Interviewer: A proline set in a helix, with lysines and an arginine close by, marks this site on the target, a HigA2-like helix-turn-helix domain-containing protein from Gammaproteobacteria. The binder is a nanobody, numbered sequentially along its chain.

The target sequence is MANEIFDDVFDALEDDPVRRKNLKLRSQLMSEINAKINEGRQTQKELALILETTQPRVSALRKGKINGFRLDMLFDFSVRLGLNLSLSKVA

The starting nanobody is EVKLVESGGGLVQPGGSLRLSCAASGSISSLLFVGWYRQTPGKQRDLVADIFSDGDTDYGDSVKGRFTISRDNTKNTVYLQMNSLKPEDTAVYYCYGSRDGDSDYWGQGTQVTVSS

Predicted complex (target, then binder):
Amino acid sequence: MANEIFDDVFDALEDDPVRRKNLKLRSQLMSEINAKINEGRQTQKELALILETTQPRVSALRKGKINGFRLDMLFDFSVRLGLNLSLSKVA
Amino acid sequence: EVKLVESGGGLVQPGGSLRLSCAASGSISSLLFVGWYRQTPGKQRDLVADIFSDGDTDYGDSVKGRFTISRDNTKNTVYLQMNSLKPEDTAVYYCYGSRDGDSDYWGQGTQVTVSS
């Protein structure tokens, strides 16, 4: 069972199209980060060191508390975890 | 800006209890979480407990079952109830909070000493 918000819930949570796009991108990044974390066996303390953050913030990340994370923060986390993510333009 | 001020530290005998308070200058409900770290000389800071804005909590393994974190939004305060204290709990306890994004706030610390 997915712990993530459905796409239509994103639409209900944010009326501003710019903020909505930002929210959707942050949710996608968080999902990729959590998938990478779930592949490993690191403790929250070890993850905090890798991500250069704190244990409560790692806990918030794993619990999906999206409002605590800006887009740039999530991108930095992806780089520190060794994810090779890039942006592509959609026609 | 949020300023965090700890109180309630002191000297207590093994098996005793203390209640730490962390008072915030701004609205505590605007923080993603507030919690407690502790540090003994020569060691790294360890997470003790945290409480999130939605009420979720985390505890360090060594304090589970003995310590309880709680929040009172009307008093803008987070509490750490510490029961069954052991000499190993002796440390400086720091209140720590974070707003969305990367804004972090630390208190100056309060000493807890568990000794007979």

How do they meet?

Designer: The binder's Phe33, Leu47 and Asp50 rest against that proline, the target's Pro56. CDR2 aspartates pair with the target's Lys63 and Lys65, while CDR3 reaches its Arg57. All structures and binding effects here are model predictions, and experiments might show something different.

Interviewer: Does Thr57→Asp, in the binder's CDR2, raise predicted binding?

Designer: It doesn't; binding is flat. Threonine only grazes the target's Lys63, and aspartate gains a hydrogen bond to it through the backbone. That bond needs no particular side chain, which may be why the charge adds nothing. The starting design remains the current lead.

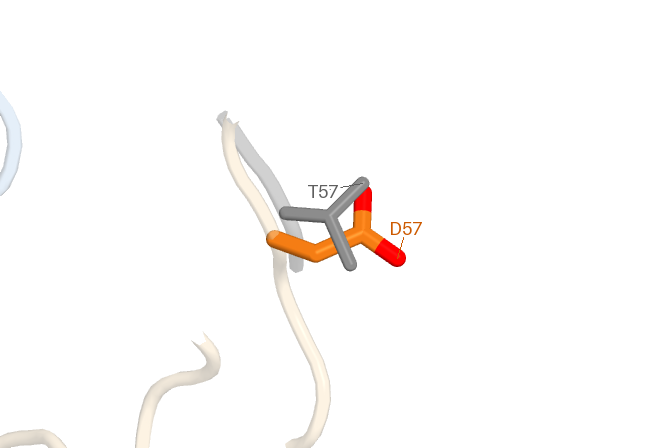
Thr57→Asp, with no target residue near enough to draw; close-ups show the old side chain in gray, the new in orange and target residues in blue. These views use one predicted model apiece and draw its polar contacts as dashes; a bond that most other predictions lack is treated as absent in the text.

Interviewer: What's the verdict on Phe52→His, also in CDR2?

Designer: Unfavourable, with weaker predicted binding. Phenylalanine lies against the target's Ala60 and Lys65, whereas the histidine design has no reliable placement. A smaller, more polar ring probably suits alanine's methyl and lysine's hydrocarbon stem less well.

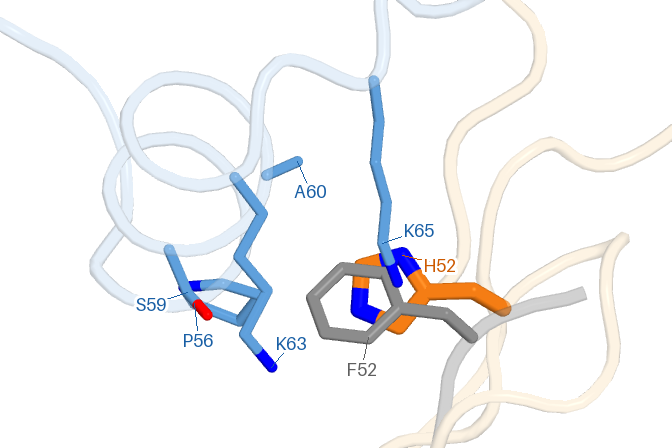
Phe52→His beside the target's Pro56, Ala60 and Lys65.

Interviewer: In which direction does Phe33→Trp, in CDR1, push binding?

Designer: Downward, in the prediction. Phenylalanine sits on the target's Pro56, a natural partner for an aromatic ring. With tryptophan the docking becomes uncertain, perhaps because the double ring is too bulky.

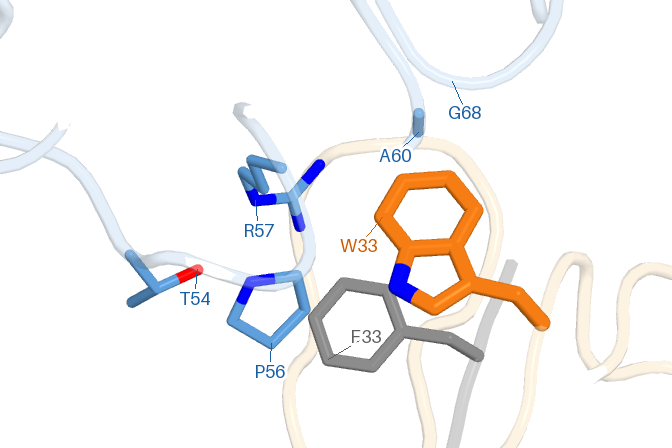
Phe33→Trp near the target's Thr54, Pro56 and Arg57.

Interviewer: Predict the direction in which Asp54→Tyr, in CDR2, shifts affinity for the target.

Designer: Downward; affinity likely drops sharply. Aspartate forms a salt bridge with the target's Lys65, and the tyrosine design finds no dependable binding arrangement. Lost charge, added bulk or both could be responsible.

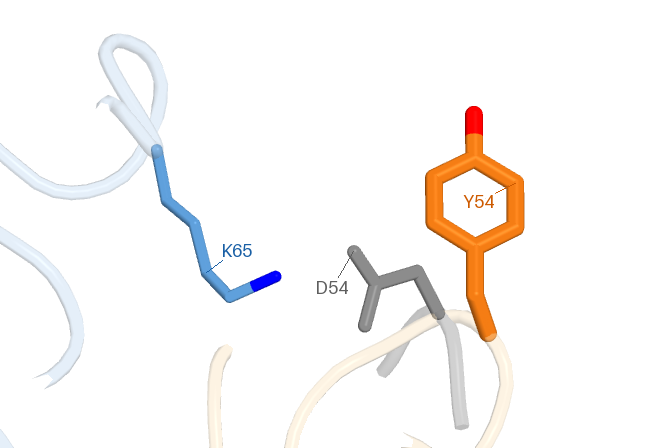
Asp54→Tyr overlaid on the earlier design's pose, with the target's Lys65.

Interviewer: Say whether Ser98→Gln, in CDR3, raises binding.

Designer: It does, as modelled, and this design becomes the current lead. Both residues hydrogen-bond to the target's Arg57, so the contacts alone don't explain the gain. Glutamine's longer reach may allow a more comfortable geometry.

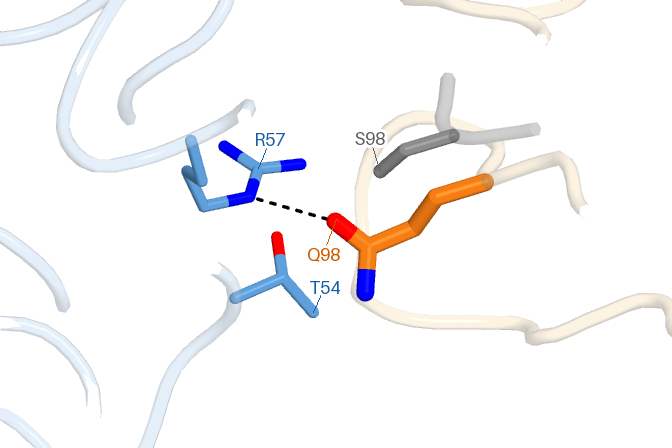
Ser98→Gln with the target's Thr54 and Arg57.

Interviewer: What's the verdict on Phe52→Pro?

Designer: Strongly unfavourable, with much weaker predicted binding. In the current lead, this phenylalanine covers the target's Pro56, Ala60 and Lys65. Proline leaves the complex poorly defined. It lacks the broad aromatic face and may also distort the CDR2 backbone.

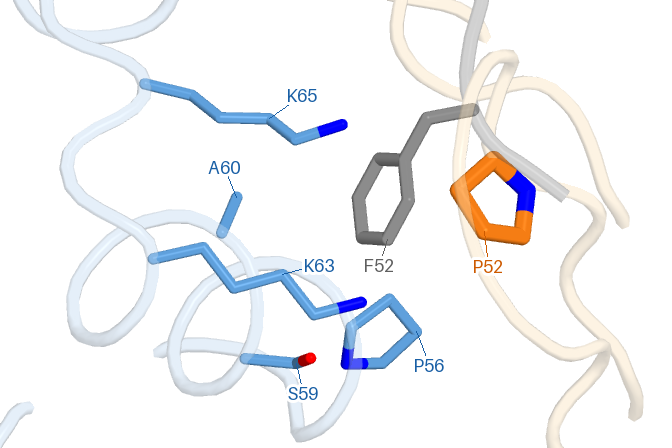
Phe52→Pro facing the target's Pro56, Ala60 and Lys65.

Interviewer: Which way does Gly101→Gln, in CDR3, push binding?

Designer: Upward, by the prediction. Glycine just brushes the target's Arg57 and Arg70, while glutamine rests against its Met73. The binder's Phe33 also picks up Arg57, though Gln98 loses its hydrogen bond there. The added surface against methionine plausibly supplies the gain. The current lead now carries both glutamines.

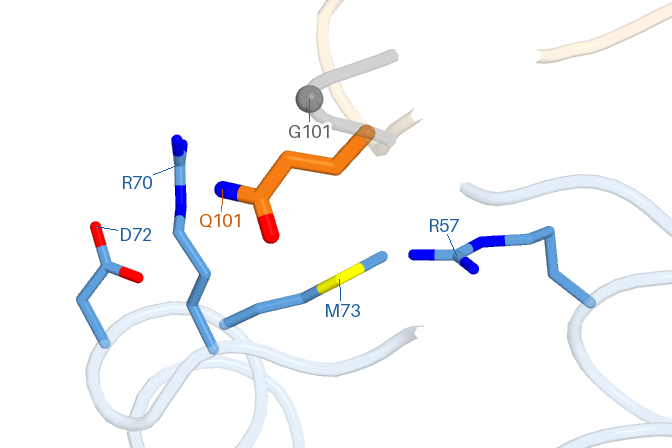
Gly101→Gln among the target's Arg57, Arg70, Asp72 and Met73.

Interviewer: Predict how Asp50→Ser, in CDR2, shifts affinity.

Designer: Downward; affinity likely drops. Serine still touches the target's Pro56, as aspartate does, so no lost contact accounts for it. Aspartate may fill the space better or help hold neighbouring binder residues in place.

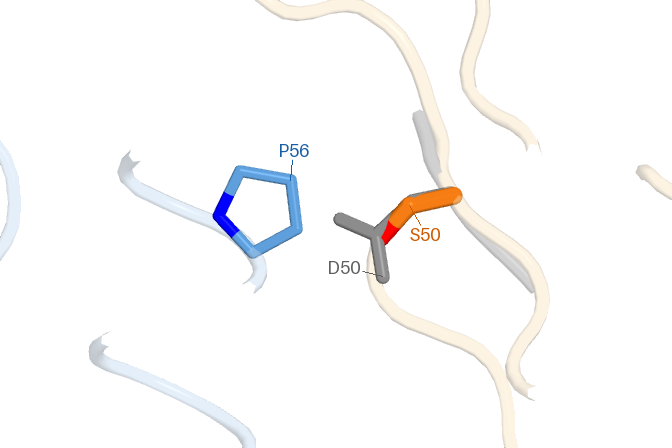
Asp50→Ser against the target's Pro56.

Interviewer: Does Asp102→Tyr, in CDR3, raise binding?

Designer: It doesn't; computed binding is flat, so the current lead stands. Aspartate pairs with the target's Arg70 in the starting design but by now only skims it. Tyrosine is just as marginal against the target's Asp72, and the binder's Gln98 regains its bond to Arg57. The position seems peripheral.

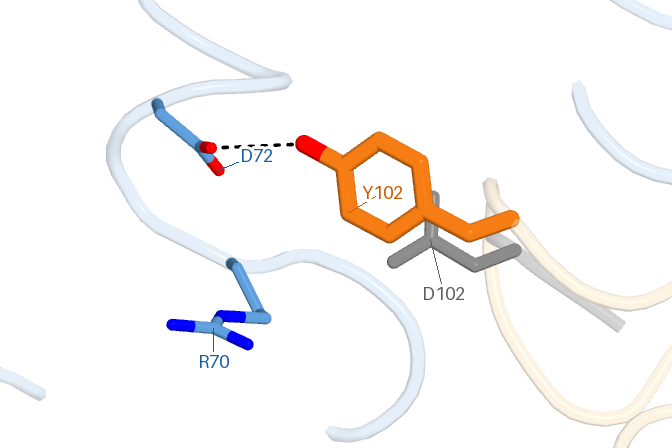
Asp102→Tyr near the target's Arg70 and Asp72.

Interviewer: What's the verdict on Asp56→Asn, in CDR2?

Designer: Unfavourable, with far weaker predicted binding. Aspartate lies against the target's Lys63 and Lys65 and forms salt bridges with both. The asparagine design cannot be placed with confidence. Since asparagine is almost the same shape but neutral, the negative charge looks essential.

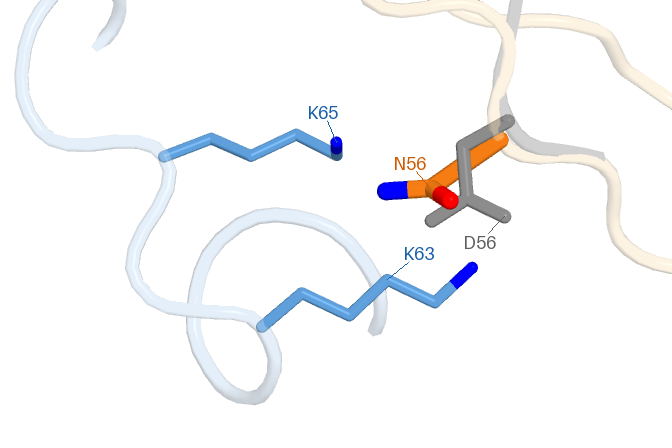
Asp56→Asn superimposed on the earlier design's pose, with the target's Lys63 and Lys65.

Interviewer: In which direction does Asp50→Glu push binding?

Designer: Steeply downward, as modelled. Aspartate's contact with the target's Pro56 gives way to an uncertain docking. Glutamate keeps the charge but adds a carbon, so charge alone is not enough. Alongside the serine result, this suggests a snug space.

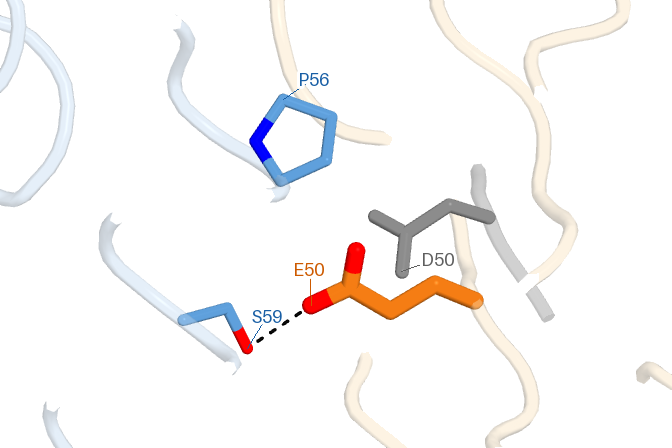
Asp50→Glu beside the target's Pro56 and Ser59.

Interviewer: Predict how Tyr96→Ile, at the base of CDR3, shifts affinity.

Designer: Downward; affinity likely falls a long way. Tyrosine only lightly touches the target's Thr54, isoleucine holds no lasting contact, and the binder's Phe33 loses Arg57. Those small changes hardly explain so large a drop. The ring may support the binder's own surface.

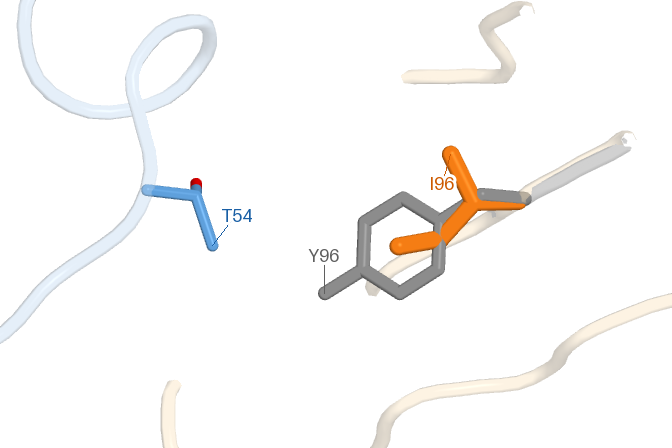
Tyr96→Ile near the target's Thr54.

Interviewer: Say whether Asp56→Gly raises binding.

Designer: It doesn't; it greatly lowers predicted binding. The side chain that bridges the target's Lys63 and Lys65 is gone, and no convincing pose emerges. Glycine may loosen the loop too, but what it shares with asparagine is the missing charge.

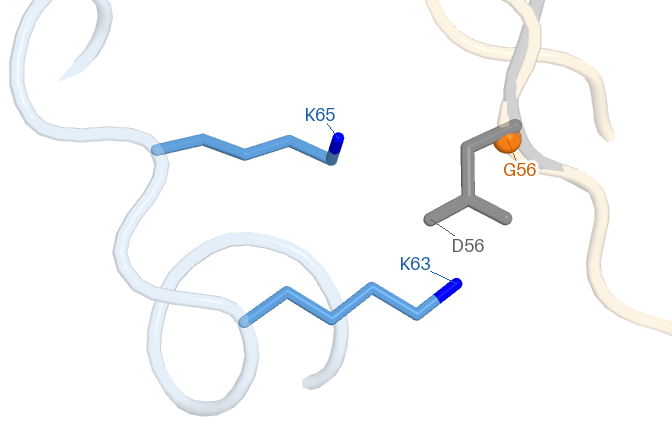
Asp56→Gly laid over the earlier design's pose, with the target's Lys63 and Lys65.

Interviewer: What's the verdict on Phe52→Trp?

Designer: Unfavourable, with much weaker binding expected. Tryptophan keeps the contacts with the target's Pro56, Ala60 and Lys65 and adds Arg57. Elsewhere in the binder, Gln98 regains its bond to Arg57, but Phe33 loses that residue and Thr57 loses the backbone bond it makes to Lys63 in the current lead. The larger ring may touch more while nudging its neighbours out of place.

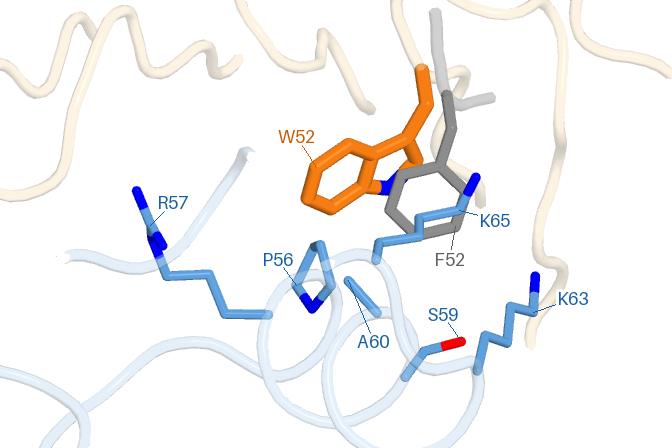
Phe52→Trp amid the target's Pro56, Arg57, Ala60, Lys63 and Lys65.

Interviewer: Which way does Phe52→Met push binding?

Designer: Far downward, in the prediction. Phenylalanine's fit over the target's Pro56, Ala60 and Lys65 is replaced by an unreliable placement. Methionine is hydrophobic but flexible and has no ring. With histidine, proline and tryptophan also losing ground, this patch appears to need phenylalanine's particular size and flat, nonpolar face.

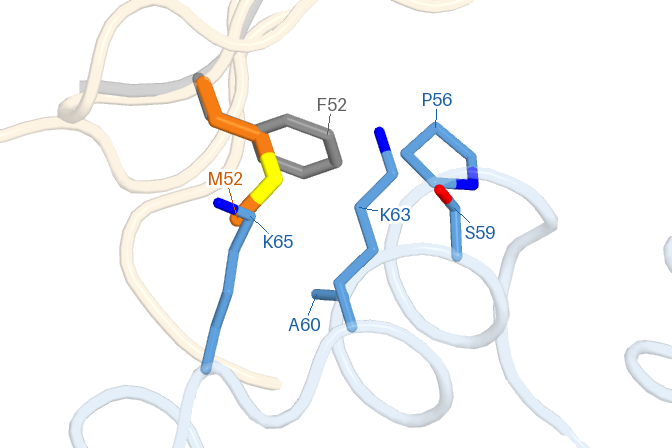
Phe52→Met overlaid on the earlier design's pose, with the target's Pro56, Ala60 and Lys65.

Interviewer: Predict how Leu32→Phe, in CDR1, shifts affinity.

Designer: Upward; affinity likely rises. In the current lead, leucine rests only on the target's Arg57, whereas phenylalanine extends over Ala60 and Gly68 too. Those small residues probably leave room for a ring to lie close. The binder's Gln98 recovers its bond to Arg57 as Phe33 gives up its contact there. This design takes over as the current lead.

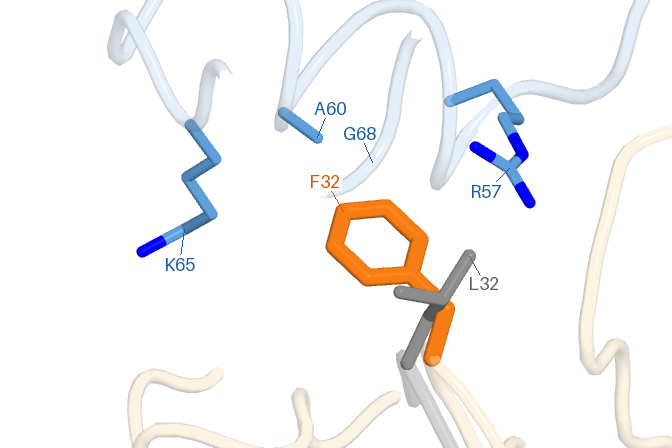
Leu32→Phe with the target's Arg57, Ala60, Lys65 and Gly68.

Interviewer: Does Asp58→Gln, in CDR2, raise binding?

Designer: It doesn't; it lowers predicted binding. Aspartate hydrogen-bonds to the target's Ser59 and forms a salt bridge with Lys63. Glutamine keeps Ser59 and adds a bond to the target's Gln44, but the salt bridge goes, and the binder's Leu47 leaves Pro56. A neutral hydrogen bond seems a poor trade for the charge pair.

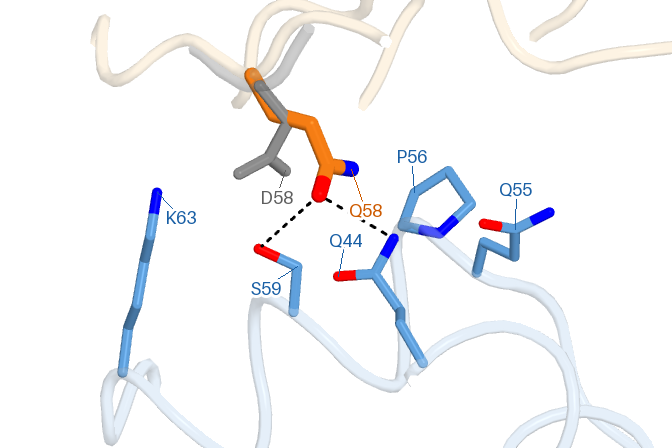
Asp58→Gln near the target's Gln44, Ser59 and Lys63.

Interviewer: What's the verdict on Asp50→Gly?

Designer: Unfavourable, with weaker computed binding. Glycine loses steady contact with the target's Pro56. The binder's Leu47 also comes off Gln55 and Pro56, and its Tyr96 off Thr54. All three replacements here fit the idea that aspartate is the right size to steady this part of the interface.

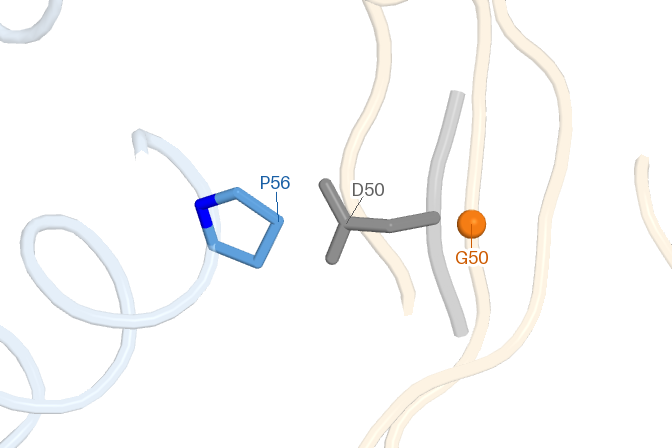
Asp50→Gly opposite the target's Pro56.

Interviewer: In which direction does Asp58→Tyr push binding?

Designer: Sharply downward, as modelled. Tyrosine loses the bonds to the target's Ser59 and Lys63 and merely grazes Gln44. The binder also loses Asp46's salt bridge to Lys45, Leu47's contact with Gln55 and Thr57's backbone bond to Lys63. Like glutamine it lacks the charge, and its bulk may explain the wider disruption.

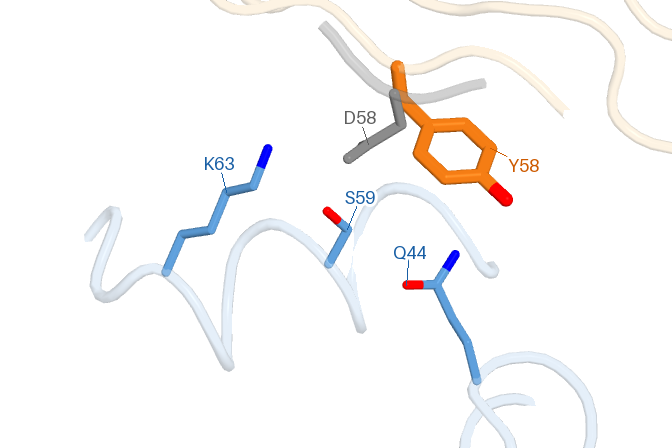
Asp58→Tyr beside the target's Gln44, Ser59 and Lys63.

Interviewer: Which design comes out best overall?

Designer: The one carrying Leu32→Phe + Ser98→Gln + Gly101→Gln. It is predicted to bind far better than the starting nanobody, with a confidently modelled interface.

Its sequence is EVKLVESGGGLVQPGGSLRLSCAASGSISSLFFVGWYRQTPGKQRDLVADIFSDGDTDYGDSVKGRFTISRDNTKNTVYLQMNSLKPEDTAVYYCYGQRDQDSDYWGQGTQVTVSS

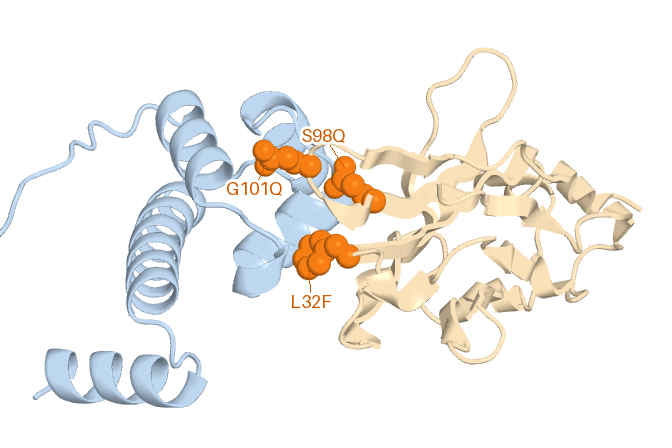
The final complex, with the target in pale blue, the binder in pale orange and side chains that differ from the start as orange spheres.

Interviewer: So what does this target want from a binder?

Designer: The predictions favour short acidic side chains facing its lysines: the binder's Asp54 for Lys65, Asp58 for Lys63 and Asp56 for both. They favour phenylalanine at binder positions 32, 33 and 52, covering the target's Pro56, Ala60, Gly68 and the stems of Arg57 and Lys65. Glutamines at binder positions 98 and 101 reach the target's Arg57 and Met73, and the binder's Asp50 and Tyr96 are best kept despite their modest contacts.

They argue against neutralising the aspartates that face the lysines, resizing Asp50, enlarging Phe33 to tryptophan or exchanging Phe52. Binder positions 57 and 102 tolerate the replacements tried but gain nothing from them.